# Mutating a minibinder against an LppA-like lipoprotein

A phenylalanine lay on a strand of the target, an LppA-like lipoprotein from Thermomonosporaceae, offering a nonpolar surface in a site rich in arginine and histidine. A 70-residue minibinder was modelled against it. All structures and binding effects described here were computed, and none was measured in a laboratory.

Target sequence: MKVTRICALVLALGSGCAHGMTLPEAADRLESDSRGVLAEGARRLGAPGARPRIVFNDRHPCGGGRSRRLLRGTVPLRHGPDPRVDLDNATDVTIGLARARGYRLERPPAITRKFRTFTMAREGSIVRMVVQLHGGHHSSMRIDASTVCLPGA

Starting binder: PDGLLIKDVRDFDLYQLIFFKLSEDSDDAYFVEVDKETGEITLPPEDEDELSDEEKEDIIELAKEYLAEQ

Here is the predicted structure of the unmutated complex.
Amino acid sequence: MKVTRICALVLALGSGCAHGMTLPEAADRLESDSRGVLAEGARRLGAPGARPRIVFNDRHPCGGGRSRRLLRGTVPLRHGPDPRVDLDNATDVTIGLARARGYRLERPPAITRKFRTFTMAREGSIVRMVVQLHGGHHSSMRIDASTVCLPGA
Amino acid sequence: PDGLLIKDVRDFDLYQLIFFKLSEDSDDAYFVEVDKETGEITLPPEDEDELSDEEKEDIIELAKEYLAEQ
Repeated sequence: MKVTRICALVLALGSGCAHGMTLPEAADRLESDSRGVLAEGARRLGAPGARPRIVFNDRHPCGGGRSRRLLRGTVPLRHGPDPRVDLDNATDVTIGLARARGYRLERPPAITRKFRTFTMAREGSIVRMVVQLHGGHHSSMRIDASTVCLPGA
Repeated sequence: PDGLLIKDVRDFDLYQLIFFKLSEDSDDAYFVEVDKETGEITLPPEDEDELSDEEKEDIIELAKEYLAEQ
């Protein structure tokens, strides 16, 4: 009797179909990408001395043994006399920074005179970043990043 | 104000954004953020100087009416 082993174990691994990412892997991607966009956003768009601030970076239960990661970060932005000019530029720069990291714009930005918001999502939508750009005297970027709910709390 | 209306709603995991115009013909829009956990409705600080207290109250009330209908 040789090895009647366990060939069947290997075949149960269809987990790659849904991209196969674990919660820790998705959370690492989320954190790296969010910090990168915030840091480069601060460099390119930031008010003098601006640096990113992480408001929270927490795991949230989804039920059923699943969890997701949520992160909020902010950067004070510089501003000129016309918030539309500032926000158009900030929108283009921020979309470009997210695109360089593999994100796509999910739908056209929502626009007011002093505000822009839009969602950037990675392939398979495992990580999303919701961006808010605020104009005027207290100009800022806010990113709310989230993973989907995944096993591996 | 006469003609205040909701123009768009963006729904996210932790909050909604509800967008308003003060009249159908206005080029300017405003918004509130609605926290999904607490129900708190927040007007952004960049609009504080541009809206009268009455306009802010009307926006908040329309947002509450919208939310009650959901």

Each candidate carried mutations in the binder and was compared with the reference, the best design up to that point.

## Candidate 1: F19K and A29K

Phe19, on the binder's second strand, packed against target Ala110, Thr112 and Phe115, while loop residue Ala29 touched Thr112. With lysine at both positions, predicted affinity was far lower. Lys19 touched Thr112 and hydrogen-bonded to the target's Ile111 backbone but left Ala110 and Phe115; Lys29 only grazed Thr112. Lost packing and added positive charge near a basic surface may both have contributed.

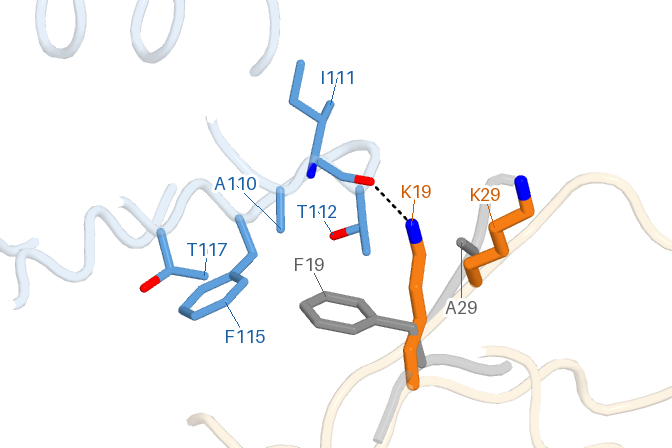
F19K and A29K near target Ala110, Thr112 and Phe115, with old side chains gray, new ones orange and target residues blue. These views use one predicted model apiece and draw its polar contacts as dashes; the text goes by what most predictions agree on, which may be fewer bonds.

## Candidate 2: D13F and E46F

Binder loop residue Asp13 formed a salt bridge with target Arg68 and a hydrogen bond with Ser146. Glu46, in the binder's helix, packed against and hydrogen-bonded to target Lys114 and His134. The modelled interaction became much weaker. Phe13 rested on Arg68 and Leu70, and Phe46 on Lys114, but this packing apparently could not replace the polar bonds.

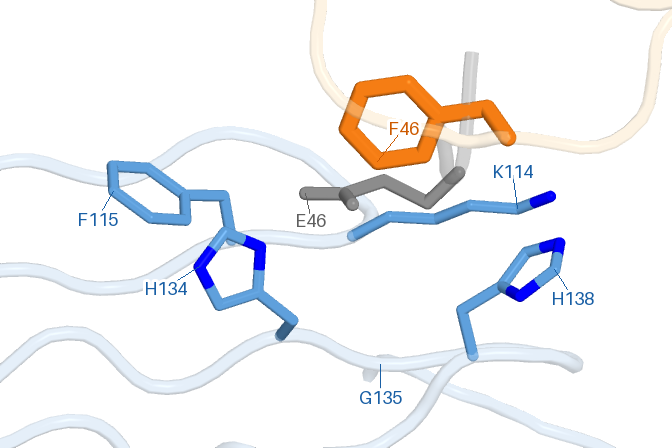
E46F beside target Lys114, His134 and His138.

## Candidate 3: P44T and E46W

Loop residue Pro44 brushed target His134, which Glu46 engaged along with Lys114. Mutating both lowered predicted affinity sharply. Thr44 remained peripheral, and Trp46 kept His134 but lost Lys114. Binder Glu50 also lost its salt bridge to target Arg113. The bulky indole may have displaced the helix, though neither mutation was tested alone.

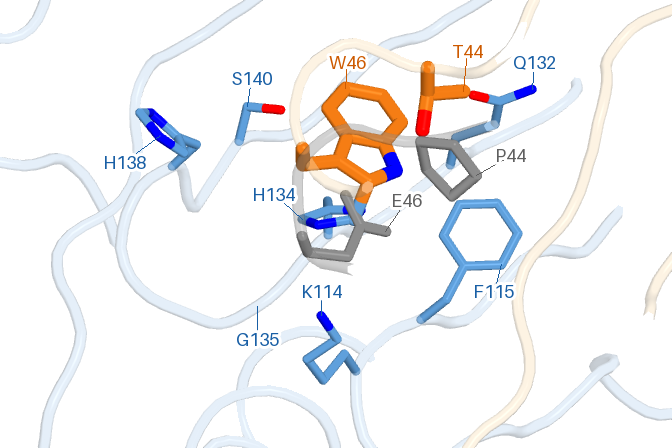
E46W and P44T near target Lys114, His134 and His138.

## Candidate 4: F31P

Phe31, on the binder's third strand, packed against target Phe115. Proline strengthened the modelled interaction, and this candidate became the reference. Pro31 still touched Phe115, binder Glu33 gained a salt bridge to target Arg72, and Glu46 traded its hydrogen bond to target His134 for a backbone bond to His138. The smaller ring may have let the binder settle differently, but these mixed changes offered no clear explanation.

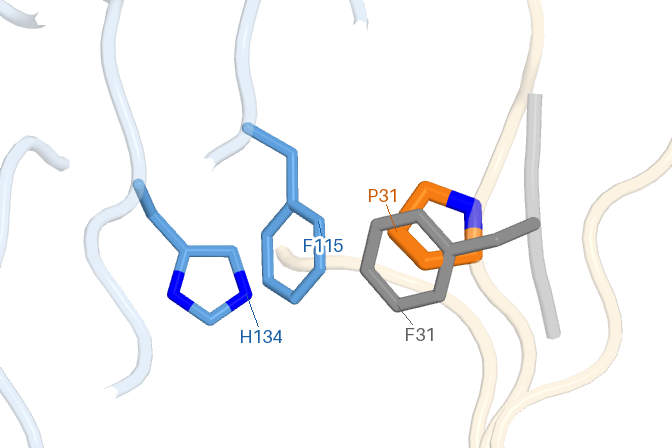
F31P beside target Phe115 and His134.

## Candidate 5: E46D

Glu46 now hydrogen-bonded through its backbone to target His138. Shortening it left predicted affinity about the same, so F31P remained the only mutation carried forward. Asp46 packed along target Gly136 to His138 and hydrogen-bonded there, while binder Asp47 lost its bonds to target Lys114 and His137. The gains and losses seemed to cancel.

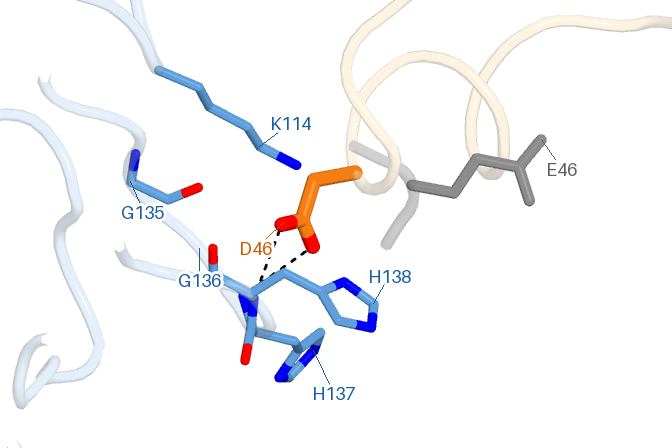
E46D near target Gly136, His137 and His138.

## Candidate 6: L17W and E46D

Leu17, on the second strand, packed against target Phe115 and Thr117, and Glu46 bonded to His138. This pair gave a much weaker modelled interaction. Trp17 touched Phe115 and Gln132, Asp46 scarcely reached His138, and binder Glu33 lost its hydrogen bond to target Gln132. Since E46D alone had been neutral, crowding by tryptophan was the likelier cause.

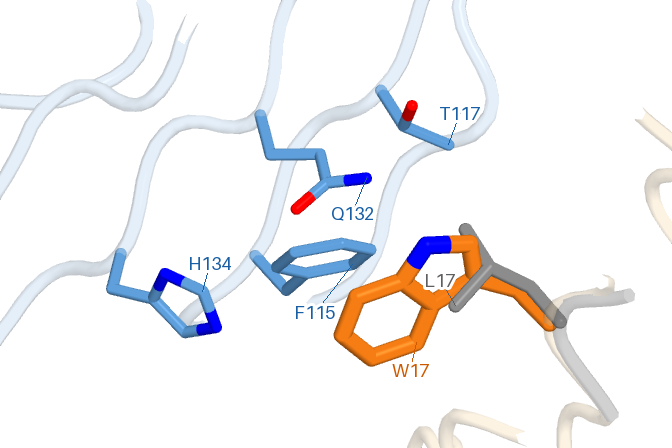
L17W among target Phe115, Thr117 and Gln132.

## Candidate 7: L17I

Leu17, lying against target Phe115 and Thr117, was exchanged for its isomer. Predicted affinity hardly moved, and leucine stayed. Ile17 kept Phe115, while binder Phe12 took over the packing on Thr117. A similarly sized aliphatic side chain appeared to serve equally well.

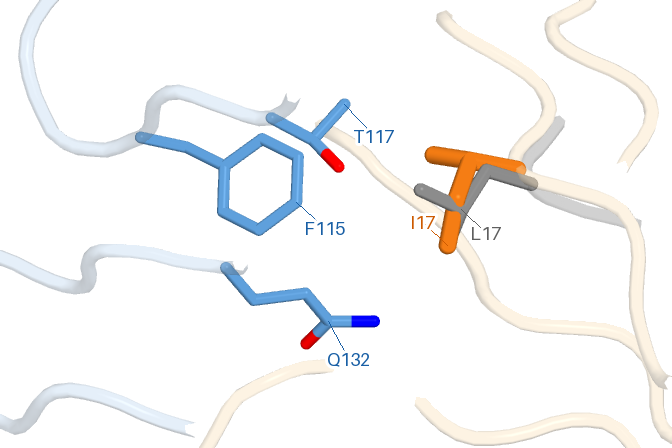
L17I beside target Phe115 and Thr117.

## Candidate 8: L17W

Tryptophan alone replaced Leu17 over target Phe115 and Thr117. The modelled interaction weakened greatly. Trp17 kept both partners and added Gln132, but binder Phe19 lost Phe115, and Glu33 lost target Arg72 and Gln132. The large ring probably made its contacts at its neighbours' expense.

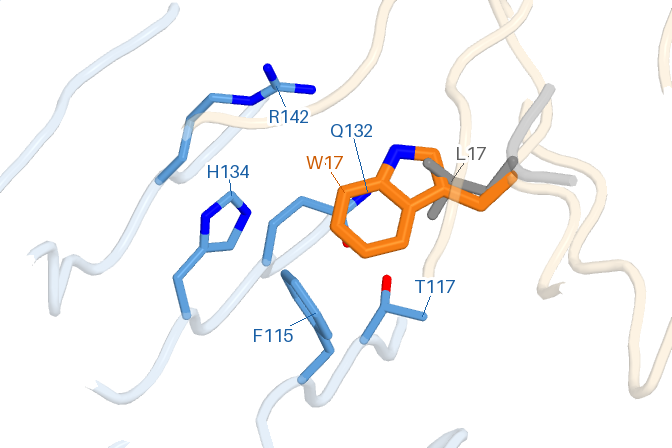
L17W near target Phe115, Thr117 and Gln132.

## Candidate 9: D13I and D47S

Asp13 paired with target Arg68. Helix residue Asp47 paired with target Lys114, packed on Gly136 and His137, and hydrogen-bonded to the His137 backbone. Predicted affinity fell steeply, and the model could not place the binder reliably. Removing acids at both sites may have cost too much charge complementarity.

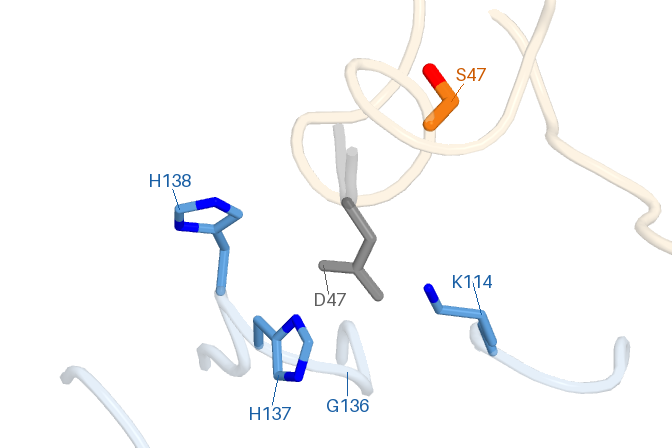
D47S near target Lys114 and His137, with the variant overlaid on the earlier design's pose.

## Candidate 10: D13I and D49E

The Asp13 salt bridge to target Arg68 was removed again, this time alongside a change at helix residue Asp49, which had no lasting target contact. The result was a far weaker modelled interaction, with no trustworthy binding position. Suspicion fell on D13I, the mutation shared with the previous candidate.

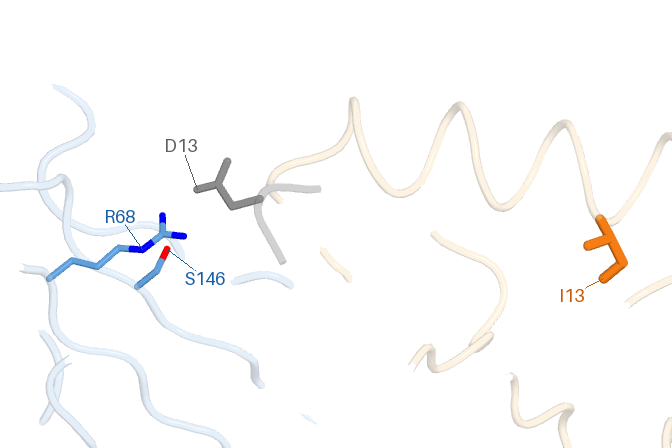
D13I near target Arg68 and Ser146, with the variant overlaid on the earlier design's pose.

## Candidate 11: D27N

Loop residue Asp27 made no consistent contact with the target. Replacing its acid with an amide left predicted affinity essentially unchanged, and the mutation was not kept. Asn27 also stayed clear of the target, which probably made its charge unimportant.

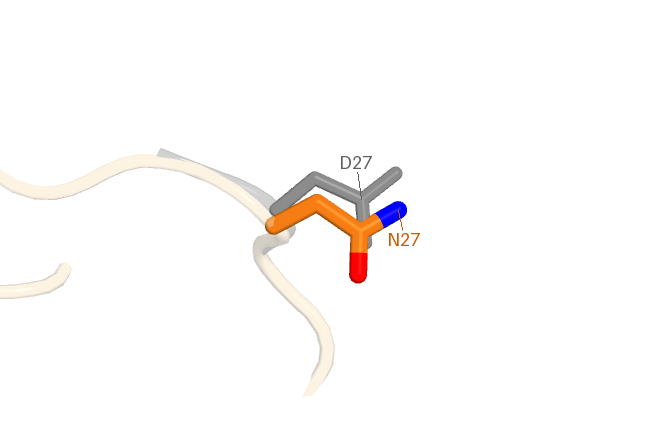
D27N, with no target residue near enough to draw.

## Candidate 12: F12L

Phe12, in a binder loop, packed on target Val130. With leucine, the modelled interaction was about as strong, and the reference stood. Leu12 only brushed target Arg107, Thr119 and Val130, while binder Arg10 gained a hydrogen bond to the target's Thr117 backbone. The aromatic ring seemed dispensable.

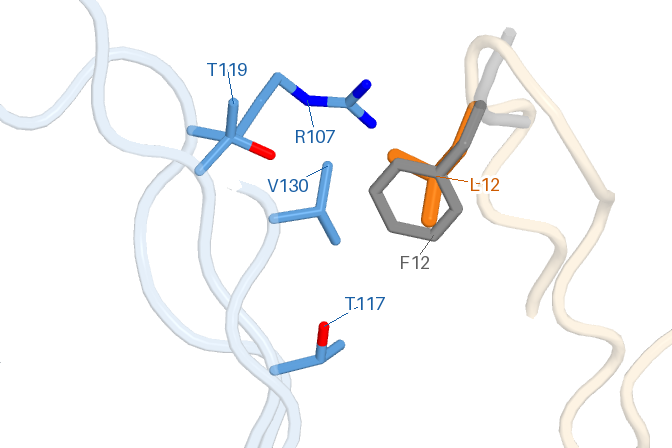
F12L near target Arg107, Thr119 and Val130.

## Candidate 13: E33Q

Glu33, on the third strand, formed salt bridges with target Arg72 and Arg142 and hydrogen-bonded to Gln132. Predicted affinity was lower with glutamine. Gln33 retained only a hydrogen bond to Arg142. Because the two side chains have nearly the same shape, the negative charge was probably what mattered.

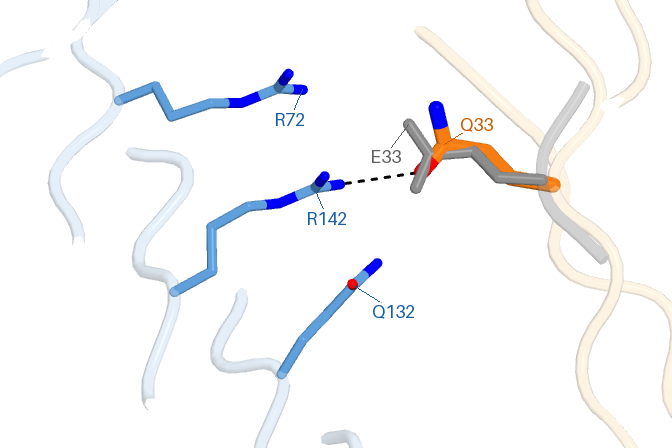
E33Q among target Arg72, Gln132 and Arg142.

## Candidate 14: D47S and D49E

Asp47 engaged target Lys114, Gly136 and His137, whereas Asp49 had no regular partner. Together, the mutations raised predicted affinity, and both joined F31P in the new reference. Ser47 let go of the target, Glu49 hydrogen-bonded to His138, and binder Glu46 regained target Lys114 and His134.

Glutamate's longer reach may have helped reseat the helix, although neither mutation could be credited separately. Their success here also pointed to D13I as the problem in candidates 9 and 10.

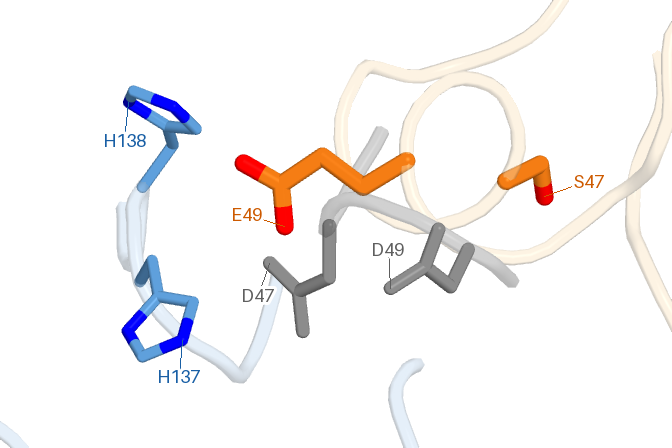
D47S and D49E near target His137 and His138, with the old binder overlaid on the new pose.

## Candidate 15: A29F

Ala29 made only glancing contact with target Thr112. Phenylalanine weakened the modelled interaction. Phe29 did pack on Thr112, but binder Arg10 and Asp28 lost their hydrogen bonds to the backbone of target Pro108 and Arg113, respectively. The added bulk may have pushed this edge of the binder away.

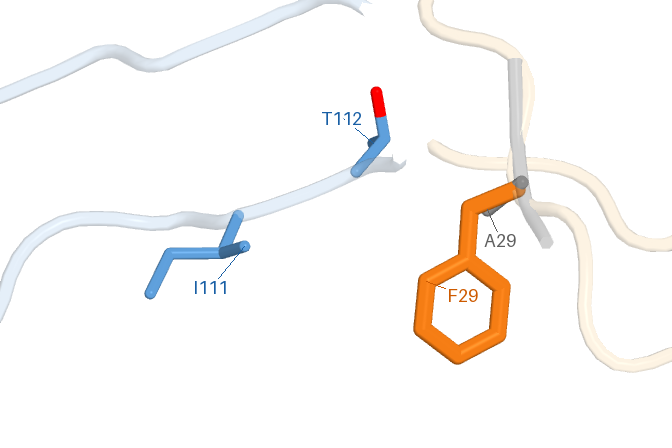
A29F beside target Ile111 and Thr112.

## Candidate 16: F12Y

A hydroxyl was added to Phe12, which rested on target Val130. Predicted affinity stayed level, and the reference was retained. Tyr12 kept Val130 and hydrogen-bonded to Thr117, a bond that perhaps only replaced one to water.

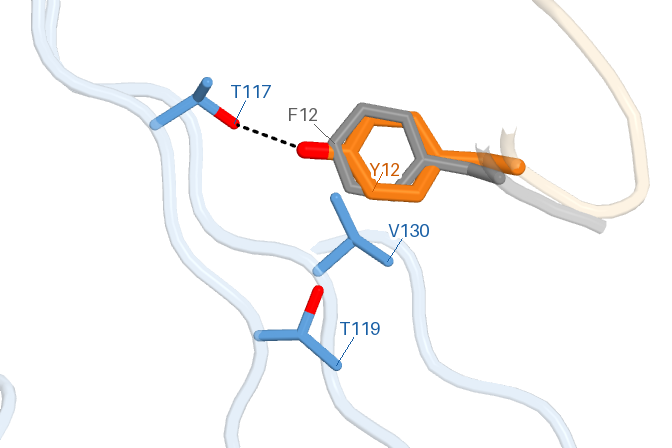
F12Y near target Thr117, Thr119 and Val130.

## Candidate 17: F12Y and E50D

Phe12 packed on target Val130, and helix residue Glu50 formed salt bridges with target Arg113 and Lys114. No appreciable change in the modelled interaction followed, so neither mutation was adopted. Tyr12 again reached Thr117, and Asp50 preserved both salt bridges, suggesting that either acid was long enough.

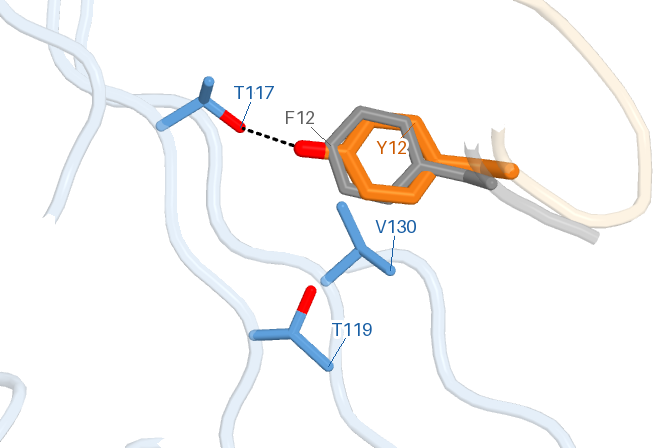
F12Y beside target Thr117, Thr119 and Val130.

## What this target wants from a binder

The best design was candidate 14, carrying F31P, D47S and D49E. Its interface was modelled with confidence, and its predicted affinity was higher than that of the starting binder.

Final binder: PDGLLIKDVRDFDLYQLIFFKLSEDSDDAYPVEVDKETGEITLPPESEEELSDEEKEDIIELAKEYLAEQ

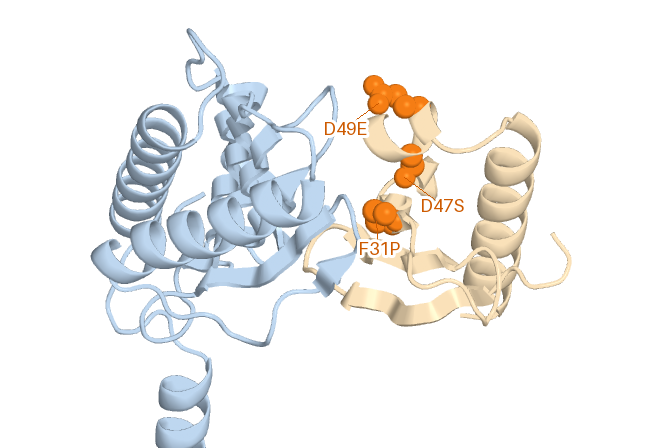
The final complex, with the target pale blue, the binder pale orange and the mutated side chains as orange spheres.

The predictions favored nonpolar packing around target Phe115, supplied by leucine or isoleucine at binder position 17, Phe19 and the compact Pro31. Binder Phe12 covered target Val130, though leucine and tyrosine did about as well. Binder Arg10, Leu14, Tyr15 and Asp28 also contacted the target but were never varied.

Around this centre, the models favored acids facing the target's basic residues: Asp13 at Arg68, Glu33 at Arg142, and either acid at position 50 beside Arg113 and Lys114. Along the target's histidines, they favored an acid at binder position 46 and the pairing of Ser47 with Glu49.

The predictions argued against tryptophan at binder position 17, phenylalanine at 29 and loss of the charge at 33. Hydrophobic replacements at 13, aromatics at 46 and lysines at 19 and 29 also looked unfavorable, although these appeared only in double mutants. A new contact was not enough to raise predicted affinity, especially when neighbouring residues lost theirs.